# An antibody Fv against the edge of an Hfq sheet

A phenylalanine on a β-strand marked this site on Hfq, the RNA-binding protein from Polycladospora coralii, with a glutamine and a lysine just along the same strand. All structures and changes in binding described here came from computation, and none was measured.

Hfq sequence: MAKKQLNIQEAFLSELKNKSIPCTMFLTNGFQYKGKVIGFDTYSVMLEADGKQQVVFKHVISTIVPSKKIDTRQYTG

Starting Fv: VH: QVQLQQSGDDLVKPGASVKLSCKASGYDFALYSMDWIKQRPGQGLEWIGRIVPLLRKTYYNEIFKGKATLTVDISSSTAYIQLSSLSSEDSAVYFCARNLDISESLAYWGQGTSVTVSS VL: DIQMTQSPASLSASVGETVTITCRTSGDISYKLAWYQQKQGKSPQLLVYNYDRLADGVPSRFSGSGSVTQYTLKISSLQPEDFGNYYCQHYGNLPFTFGGGTKVEIK

This is the structural model for those sequences.
Amino acid sequence: MAKKQLNIQEAFLSELKNKSIPCTMFLTNGFQYKGKVIGFDTYSVMLEADGKQQVVFKHVISTIVPSKKIDTRQYTG
Amino acid sequence: QVQLQQSGDDLVKPGASVKLSCKASGYDFALYSMDWIKQRPGQGLEWIGRIVPLLRKTYYNEIFKGKATLTVDISSSTAYIQLSSLSSEDSAVYFCARNLDISESLAYWGQGTSVTVSS
Amino acid sequence: DIQMTQSPASLSASVGETVTITCRTSGDISYKLAWYQQKQGKSPQLLVYNYDRLADGVPSRFSGSGSVTQYTLKISSLQPEDFGNYYCQHYGNLPFTFGGGTKVEIK
């Protein structure tokens, strides 16, 4: 079995989604969204906040900041 | 409770610079953008720009580029606007404001700082 | 940049009347519109966001409506505390822009 390819984006988003970690998403246009990642695919991230859902296309995302630390040991090798 | 406390009013001379402050409390300062708005006497509101403290990233209304410089000090939860080369058109009340969690509308406003540029 | 044309510039009304204020946009803002109330010498206060959502603590006599490029703030059963200035503002993209304002005076 070949080694799993490191994909920081996928691993980070999976951690946020699977553990329901609140985050702040900063967009390249200067907007920000706060919520929980409830899904993502190659091109999109779906956030939920206050019962409202929105899809954000990855190409407009600048930075995602989790509200609490996540385990980064798997990602920083 | 979100609170934005702005610095006291200033009387300044033409050609000088002034730096105004907006101290925030009641929320995680680094994670929310801060917007600045100008209101001249008898005129409406103008959006100057915004700063994202965590990223130190700024976005300016084109008409304020070269006039306004936005900065932050995260350790003191304070946002600043510096206005340069002051003229009578810069006499106004300046507000800092923070958006809602779920929209970019400006829900929290400082009390405003009046800048008067004397001749 | 999106231009905001607000009308009327001023109006007078009696307590109990219904008034409307209109804001026209020069382009599509995807319903990202807010209304603010500003009393003399005070900061603006958010009334309505996302064109039709009331901010917390805002009385239900305020309502927002609109479509595409025309938005309306309605004040039903005007109260003495409702006089002041009202501004629309878009946040569909940067830069944000505000309407020119409407002064509401009580007769």

Numbering ran sequentially along each chain. At the start, Hfq F31 lay against VH E104, VL L94 and VL F96. VH L31, S33, N99 and E104 hydrogen-bonded to the strand carrying Hfq Q32 and K34, while CDR-H2 covered Hfq F26, V65 and the T28–G30 turn. Each round mutated the best design so far, called the parent.

## Along the Q32 strand and its neighbors

In round 1, VH K57T+N99L+D101Q was predicted to bind more weakly than the parent. VH N99 had hydrogen-bonded to Hfq Q32, while the other two residues had only grazed the target. The variant could not be placed reliably, leaving no new contacts to explain the loss.

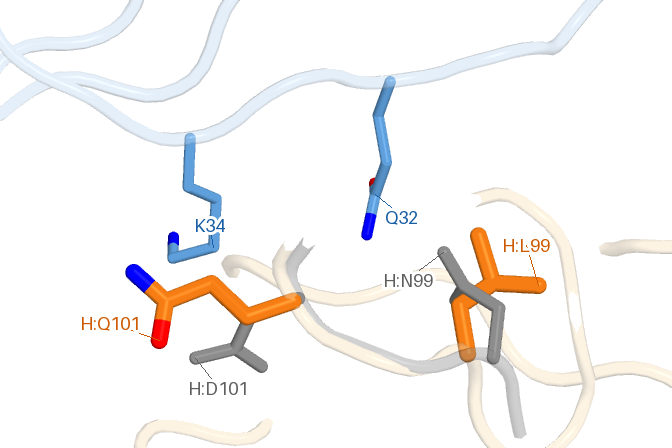
VH N99L and D101Q near Hfq Q32 and K34, with old side chains gray, new ones orange and target residues blue. Dashes in these pictures mark polar contacts in a single prediction; the text counts only contacts that most of the models share.

Round 2, VH L31A+S33I, left predicted binding about the same. Both positions kept their backbone hydrogen bonds. Isoleucine added packing on Hfq F26 and Q32, but alanine gave up Hfq V65, and VH L55 left Hfq F26. Gains and losses may have cancelled.

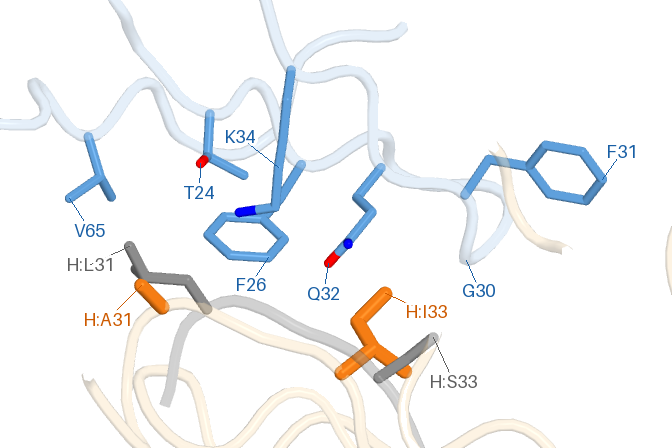
VH L31A and S33I with Hfq F26, Q32, K34 and V65.

VH N99D + VL N93L, in round 3, was also predicted to bind about as tightly as the parent. The aspartate traded a hydrogen bond to Hfq Q32 for a salt bridge with K34, and the leucine packed on Hfq F31. However, the pose shifted. New hydrogen bonds formed, but VH L31 and S33 lost their backbone bonds and VH Y32 left Hfq K34, so the salt bridge came with no net gain.

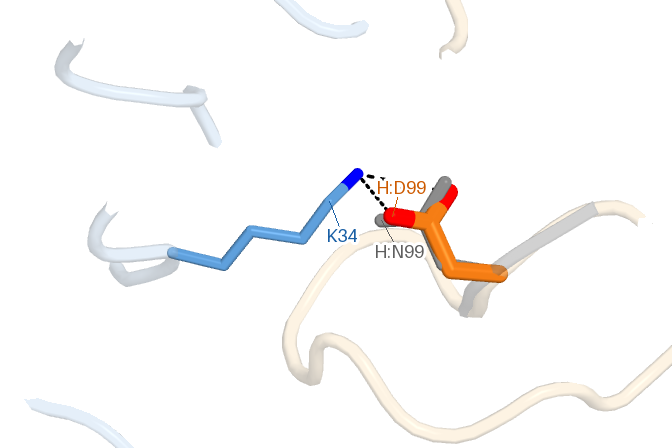
VH N99D beside Hfq K34, with the old binder laid onto the new pose.

Round 4 tried VH L54Y+Y59F, with no real change in predicted binding. The new tyrosine reached Hfq F26 as well as V65. The phenylalanine still covered Hfq N29 and G30 but, lacking a hydroxyl, lost the hydrogen bond to the T28 backbone.

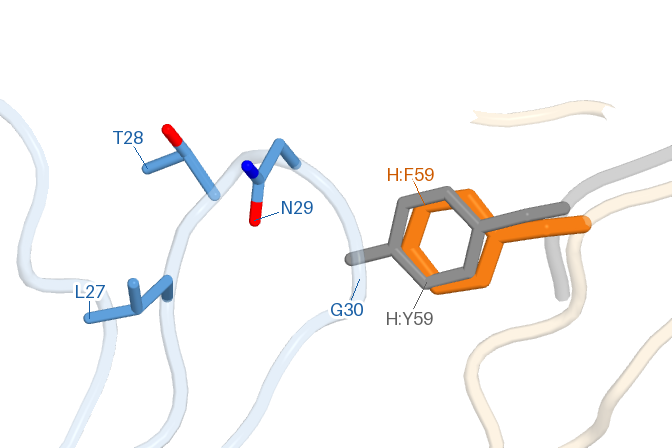
VH Y59F against the Hfq L27–G30 segment.

In round 5, VH S33T+N99L + VL G92K was predicted to bind more tightly and became the parent. Threonine kept the backbone bond to Hfq Q32, leucine packed on that glutamine instead of hydrogen-bonding to it, and the lysine only brushed Hfq F31. Closer nonpolar packing around Q32 was a plausible cause, though no mutation was isolated. VH N99L had also appeared in round 1, with different partners and the opposite result.

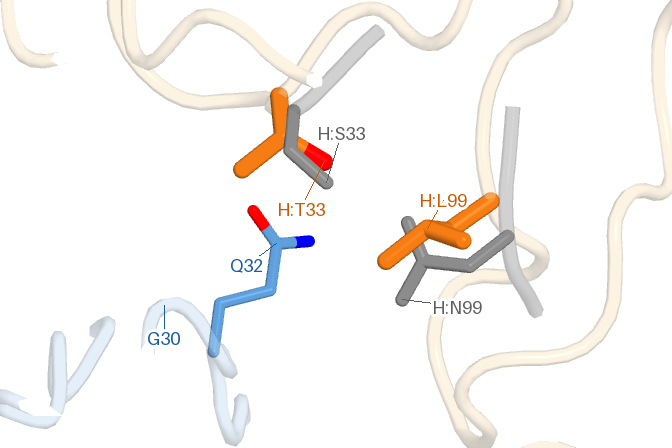
VH S33T and N99L near Hfq G30 and Q32.

## From K34 to the CDR-H2 patch

Round 6, VH Y32H+E104G, was predicted to bind far more weakly and yielded no dependable structure. The tyrosine had packed on Hfq K34, and the glutamate had both covered Hfq F31 and bonded to the Q32 backbone. A smaller ring and the removal of a side chain probably undercut the hold on this strand.

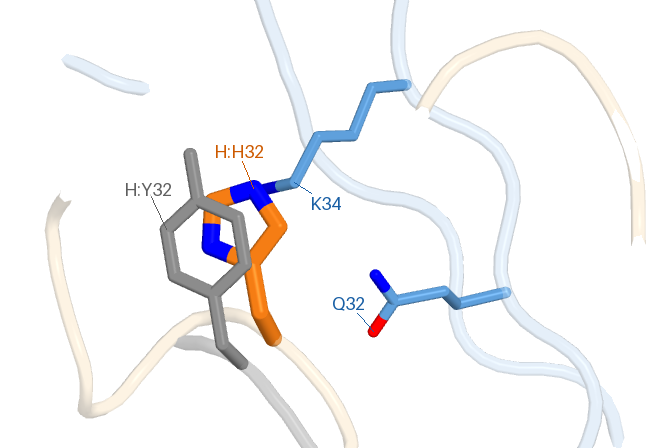
VH Y32H beside Hfq Q32 and K34.

With VH L54S+I102F in round 7, the Fv was predicted to bind more tightly, and both mutations were kept. VH 54, by now marginal, stayed so as serine. Where isoleucine had packed only on Hfq D50, phenylalanine spanned K34, A49 and D50; a flat ring suits the methylenes of a lysine and the methyl of an alanine. VH L31 also gained Hfq T24 and S67, VH T33 met Hfq F26 as VH L55 left it, and VL R53 no longer sat near the like-charged Hfq K52. The ring seemed the likelier contributor, but was not tested alone.

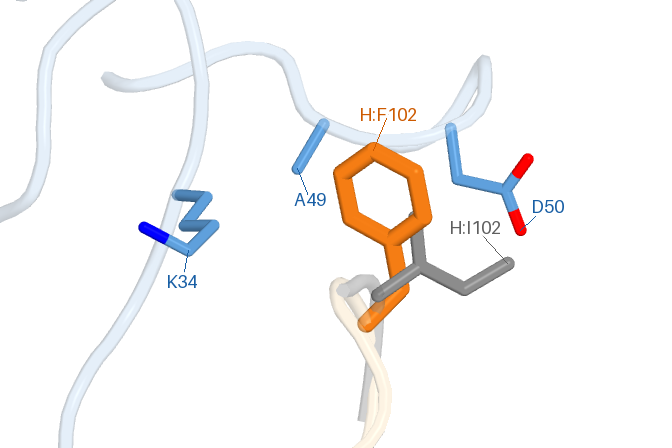
VH I102F with Hfq K34, A49 and D50.

Much weaker binding was predicted for round 8, VH Y32F+R50A + VL L94I. It removed a hydroxyl near Hfq K34, deleted the arginine that bonded to the Hfq G30 backbone, and reshaped a leucine on Hfq F31. The arginine was the most drastic change, but without a trustworthy pose the blame remained shared.

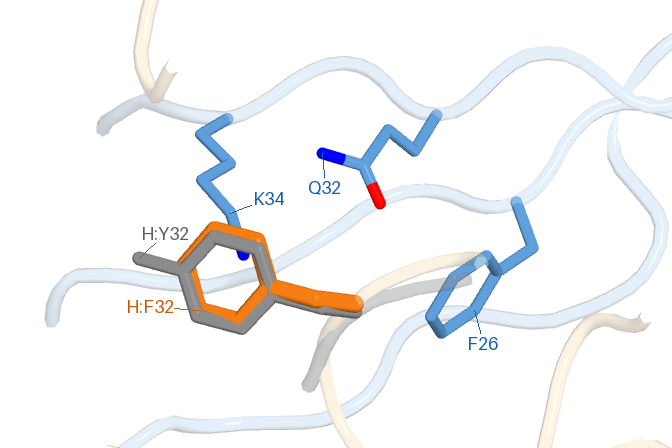
VH Y32F near Hfq F26, Q32 and K34, with the variant laid onto the parent's pose.

In round 9, VH L55F+F102G was predicted to bind far more weakly. VH L55 had packed on Hfq T63, which the phenylalanine only skimmed. Glycine lost all the packing on Hfq K34, A49 and D50, VH D101 came off K34, and VL R53 again approached Hfq K52. This supported the inference that the ring at VH 102 mattered.

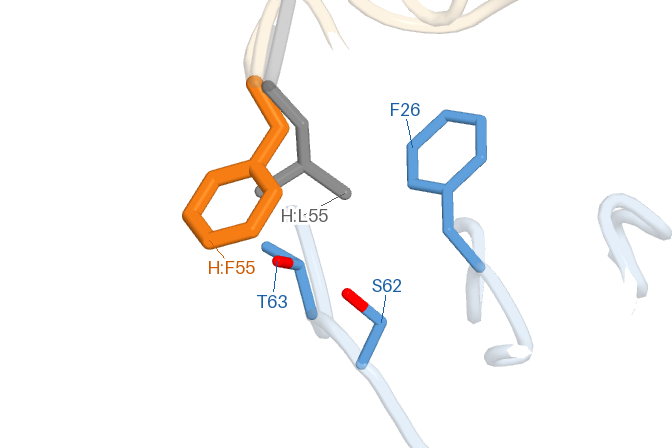
VH L55F near Hfq F26, S62 and T63.

## The T28–G30 turn and the F31 pocket

Round 10 combined VH Y32F+Y59D+L99F, and the variant was predicted to bind much more weakly. Its placement was uncertain. Aspartate would replace the ring over the Hfq T28–G30 turn with a short, charged group, and phenylalanine at VH 99 might crowd Hfq Q32. The tyrosine on Hfq K34 was altered too.

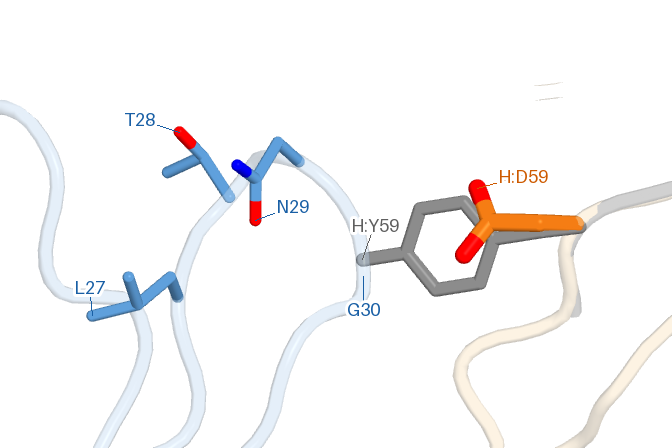
VH Y59D by Hfq L27–G30, with the variant laid onto the parent's pose.

VH T33N+D101Q, in round 11, was predicted to bind far more weakly, again without a settled pose. In the parent, the threonine packed on Hfq F26 and the aspartate lay against Hfq K34. Losing a compact branched side chain, or a negative charge beside the lysine, could have been responsible.

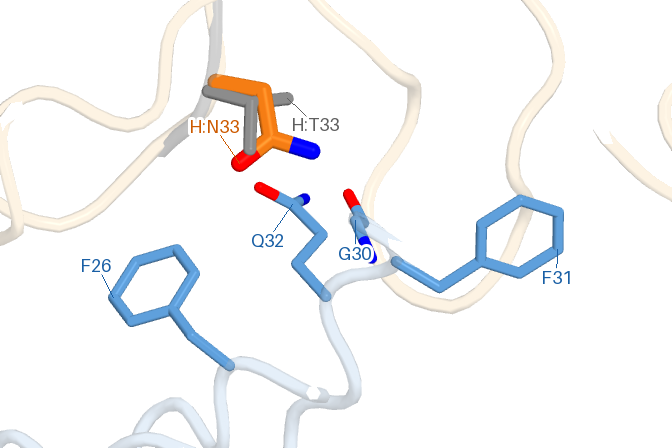
VH T33N near Hfq F26 and G30–Q32, with the variant laid onto the parent's pose.

For round 12, VH E104L + VL L94S, the prediction was much weaker binding. Both original residues had flanked Hfq F31. No reliable complex emerged, but leucine could not supply a side-chain hydrogen bond to the Hfq Q32 backbone, and serine offered the ring little nonpolar surface.

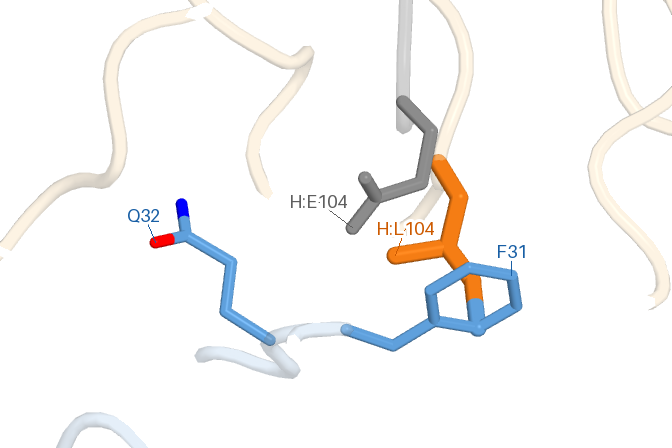
VH E104L beside Hfq F31 and Q32.

Round 13, VH Y32I+L55Q + VL L94I, was likewise predicted to bind far more weakly. The replaced residues had packed on Hfq K34, T63 and F31, respectively. With the variant's position in doubt, contacts could not show which change hurt.

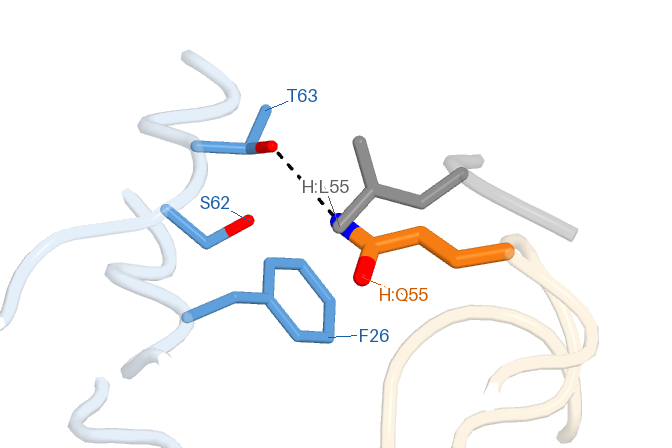
VH L55Q near Hfq F26, S62 and T63.

In round 14, VH L55S+Y59F was predicted to bind more tightly and was carried forward. Serine gave up Hfq T63 and made no lasting contact. Phenylalanine lost the hydrogen bond to Hfq T28 but packed across T28, N29 and G30, suggesting that the ring mattered more than its hydroxyl. Since VH Y59F had been part of an unchanged result in round 4, the gain may have depended on the serine or on the newer parent.

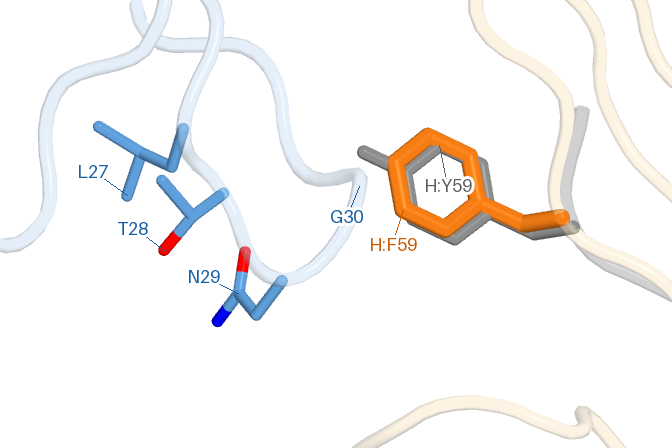
VH Y59F over Hfq L27, T28, N29 and G30.

## Around F26, Q32 and K34

Round 15, VH T33L+D101K + VL L94Q, was predicted to bind far more weakly and could not be positioned with confidence. The parent's threonine by now made an additional hydrogen bond to Hfq Q32, which leucine's side chain could not offer. Lysine would put a positive charge beside Hfq K34, and glutamine a polar group against Hfq F31.

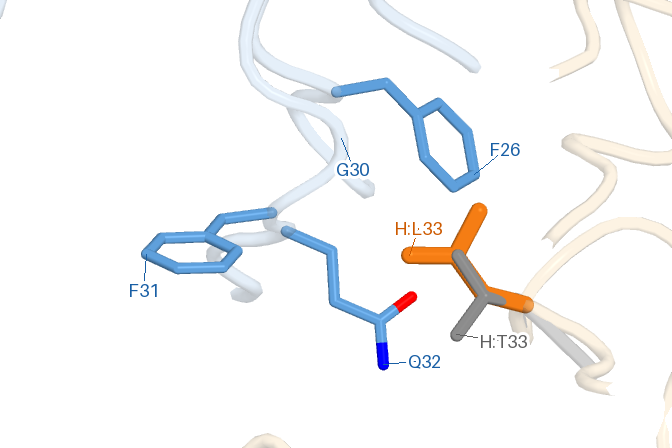
VH T33L among Hfq F26, G30, F31 and Q32.

Far weaker binding was also predicted in round 16, for VH Y32T+R50V+V52S. These smaller side chains replaced the ring on Hfq K34, the hydrogen-bond donor to Hfq G30 and a nonpolar contact on Hfq F26. The pose was unresolved, so any of these might have mattered.

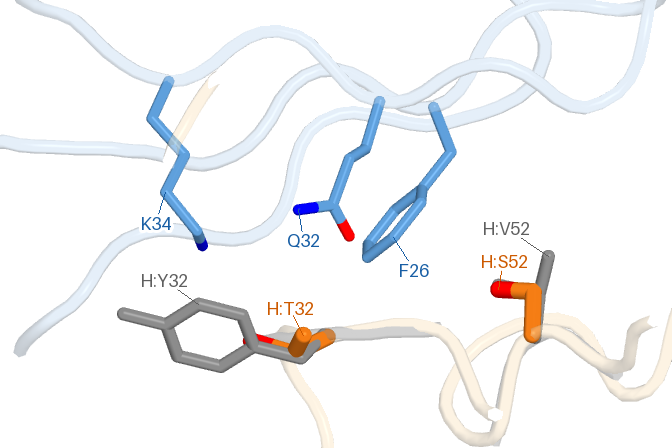
VH Y32T and V52S near Hfq F26, Q32 and K34, with the variant laid onto the parent's pose.

In round 17, VH Y32P+D101E+F102W was predicted to bind much more weakly, with no credible pose. All three original residues had packed on Hfq K34. Proline could distort CDR-H1, while the longer acid and larger ring might not fit, so keeping charge and aromatic character in CDR-H3 did not rescue this combination.

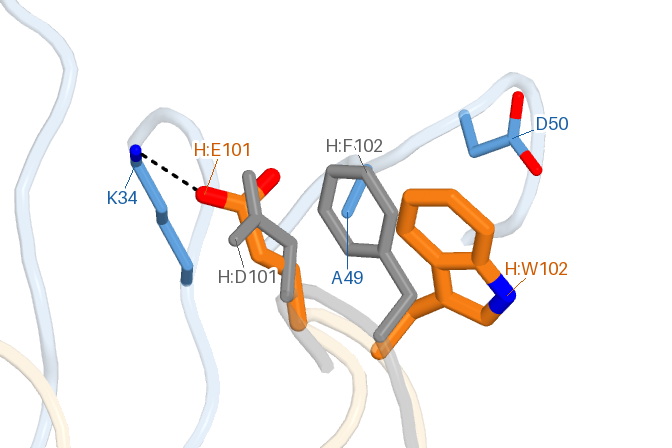
VH F102W and D101E with Hfq K34, A49 and D50.

Round 18, VH T33N+E104V, was predicted to bind far more weakly. Asparagine kept the threonine's contacts and added packing on Hfq Q32 and a bond to the G30 backbone. Valine still touched Hfq F31 but lost the bond to the Q32 backbone, and VH L31 lost its backbone bond to Hfq K34. Those two bonds along the strand may have outweighed the new contacts.

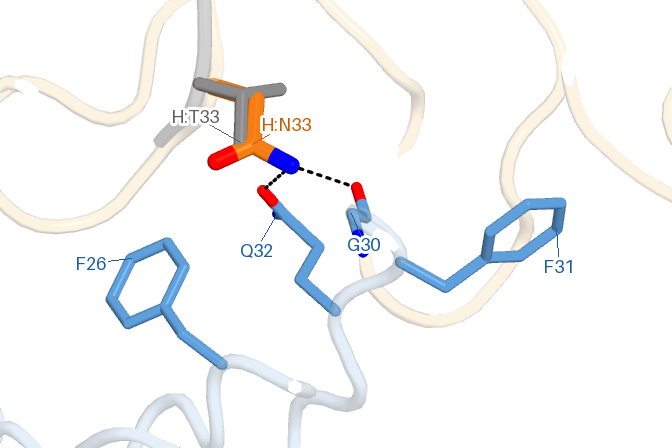
VH T33N with Hfq F26, G30, F31 and Q32.

## The whole interface

The best design was that of round 14, carrying VH S33T+L54S+L55S+Y59F+N99L+I102F + VL G92K. It had a confidently modelled interface and was predicted to bind far more tightly than the starting Fv.

Final Fv: VH: QVQLQQSGDDLVKPGASVKLSCKASGYDFALYTMDWIKQRPGQGLEWIGRIVPSSRKTFYNEIFKGKATLTVDISSSTAYIQLSSLSSEDSAVYFCARLLDFSESLAYWGQGTSVTVSS VL: DIQMTQSPASLSASVGETVTITCRTSGDISYKLAWYQQKQGKSPQLLVYNYDRLADGVPSRFSGSGSVTQYTLKISSLQPEDFGNYYCQHYKNLPFTFGGGTKVEIK

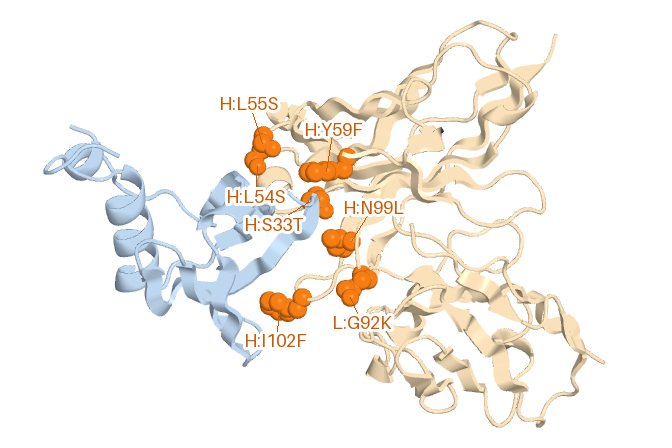
The final complex, with Hfq pale blue, the Fv pale orange and side chains that differ from the start as orange spheres.

The predictions favored a binder that hydrogen-bonded along the Hfq G30–K34 strand and enclosed its side chains. The bonds came from the backbone at VH 31 and 33, a compact threonine at VH 33, arginine at VH 50 and glutamate at VH 104. Hfq K34 was best served by tyrosine, aspartate and phenylalanine at VH 32, 101 and 102, and Hfq F31 by VL L94 and F96 alongside VH E104. Nonpolar side chains suited the rest: leucine at VH 99 on Hfq Q32, valine at VH 52 on Hfq F26, and a ring at VH 59 over the turn. VH 54 and 55 could be small and polar.

The predictions argued against stripping the ring from VH 102 or replacing VH Y32, R50, D101, E104 or VL L94, although those changes were only tried in combinations. Extra contacts brought no predicted gain when hydrogen bonds along the strand were lost with them.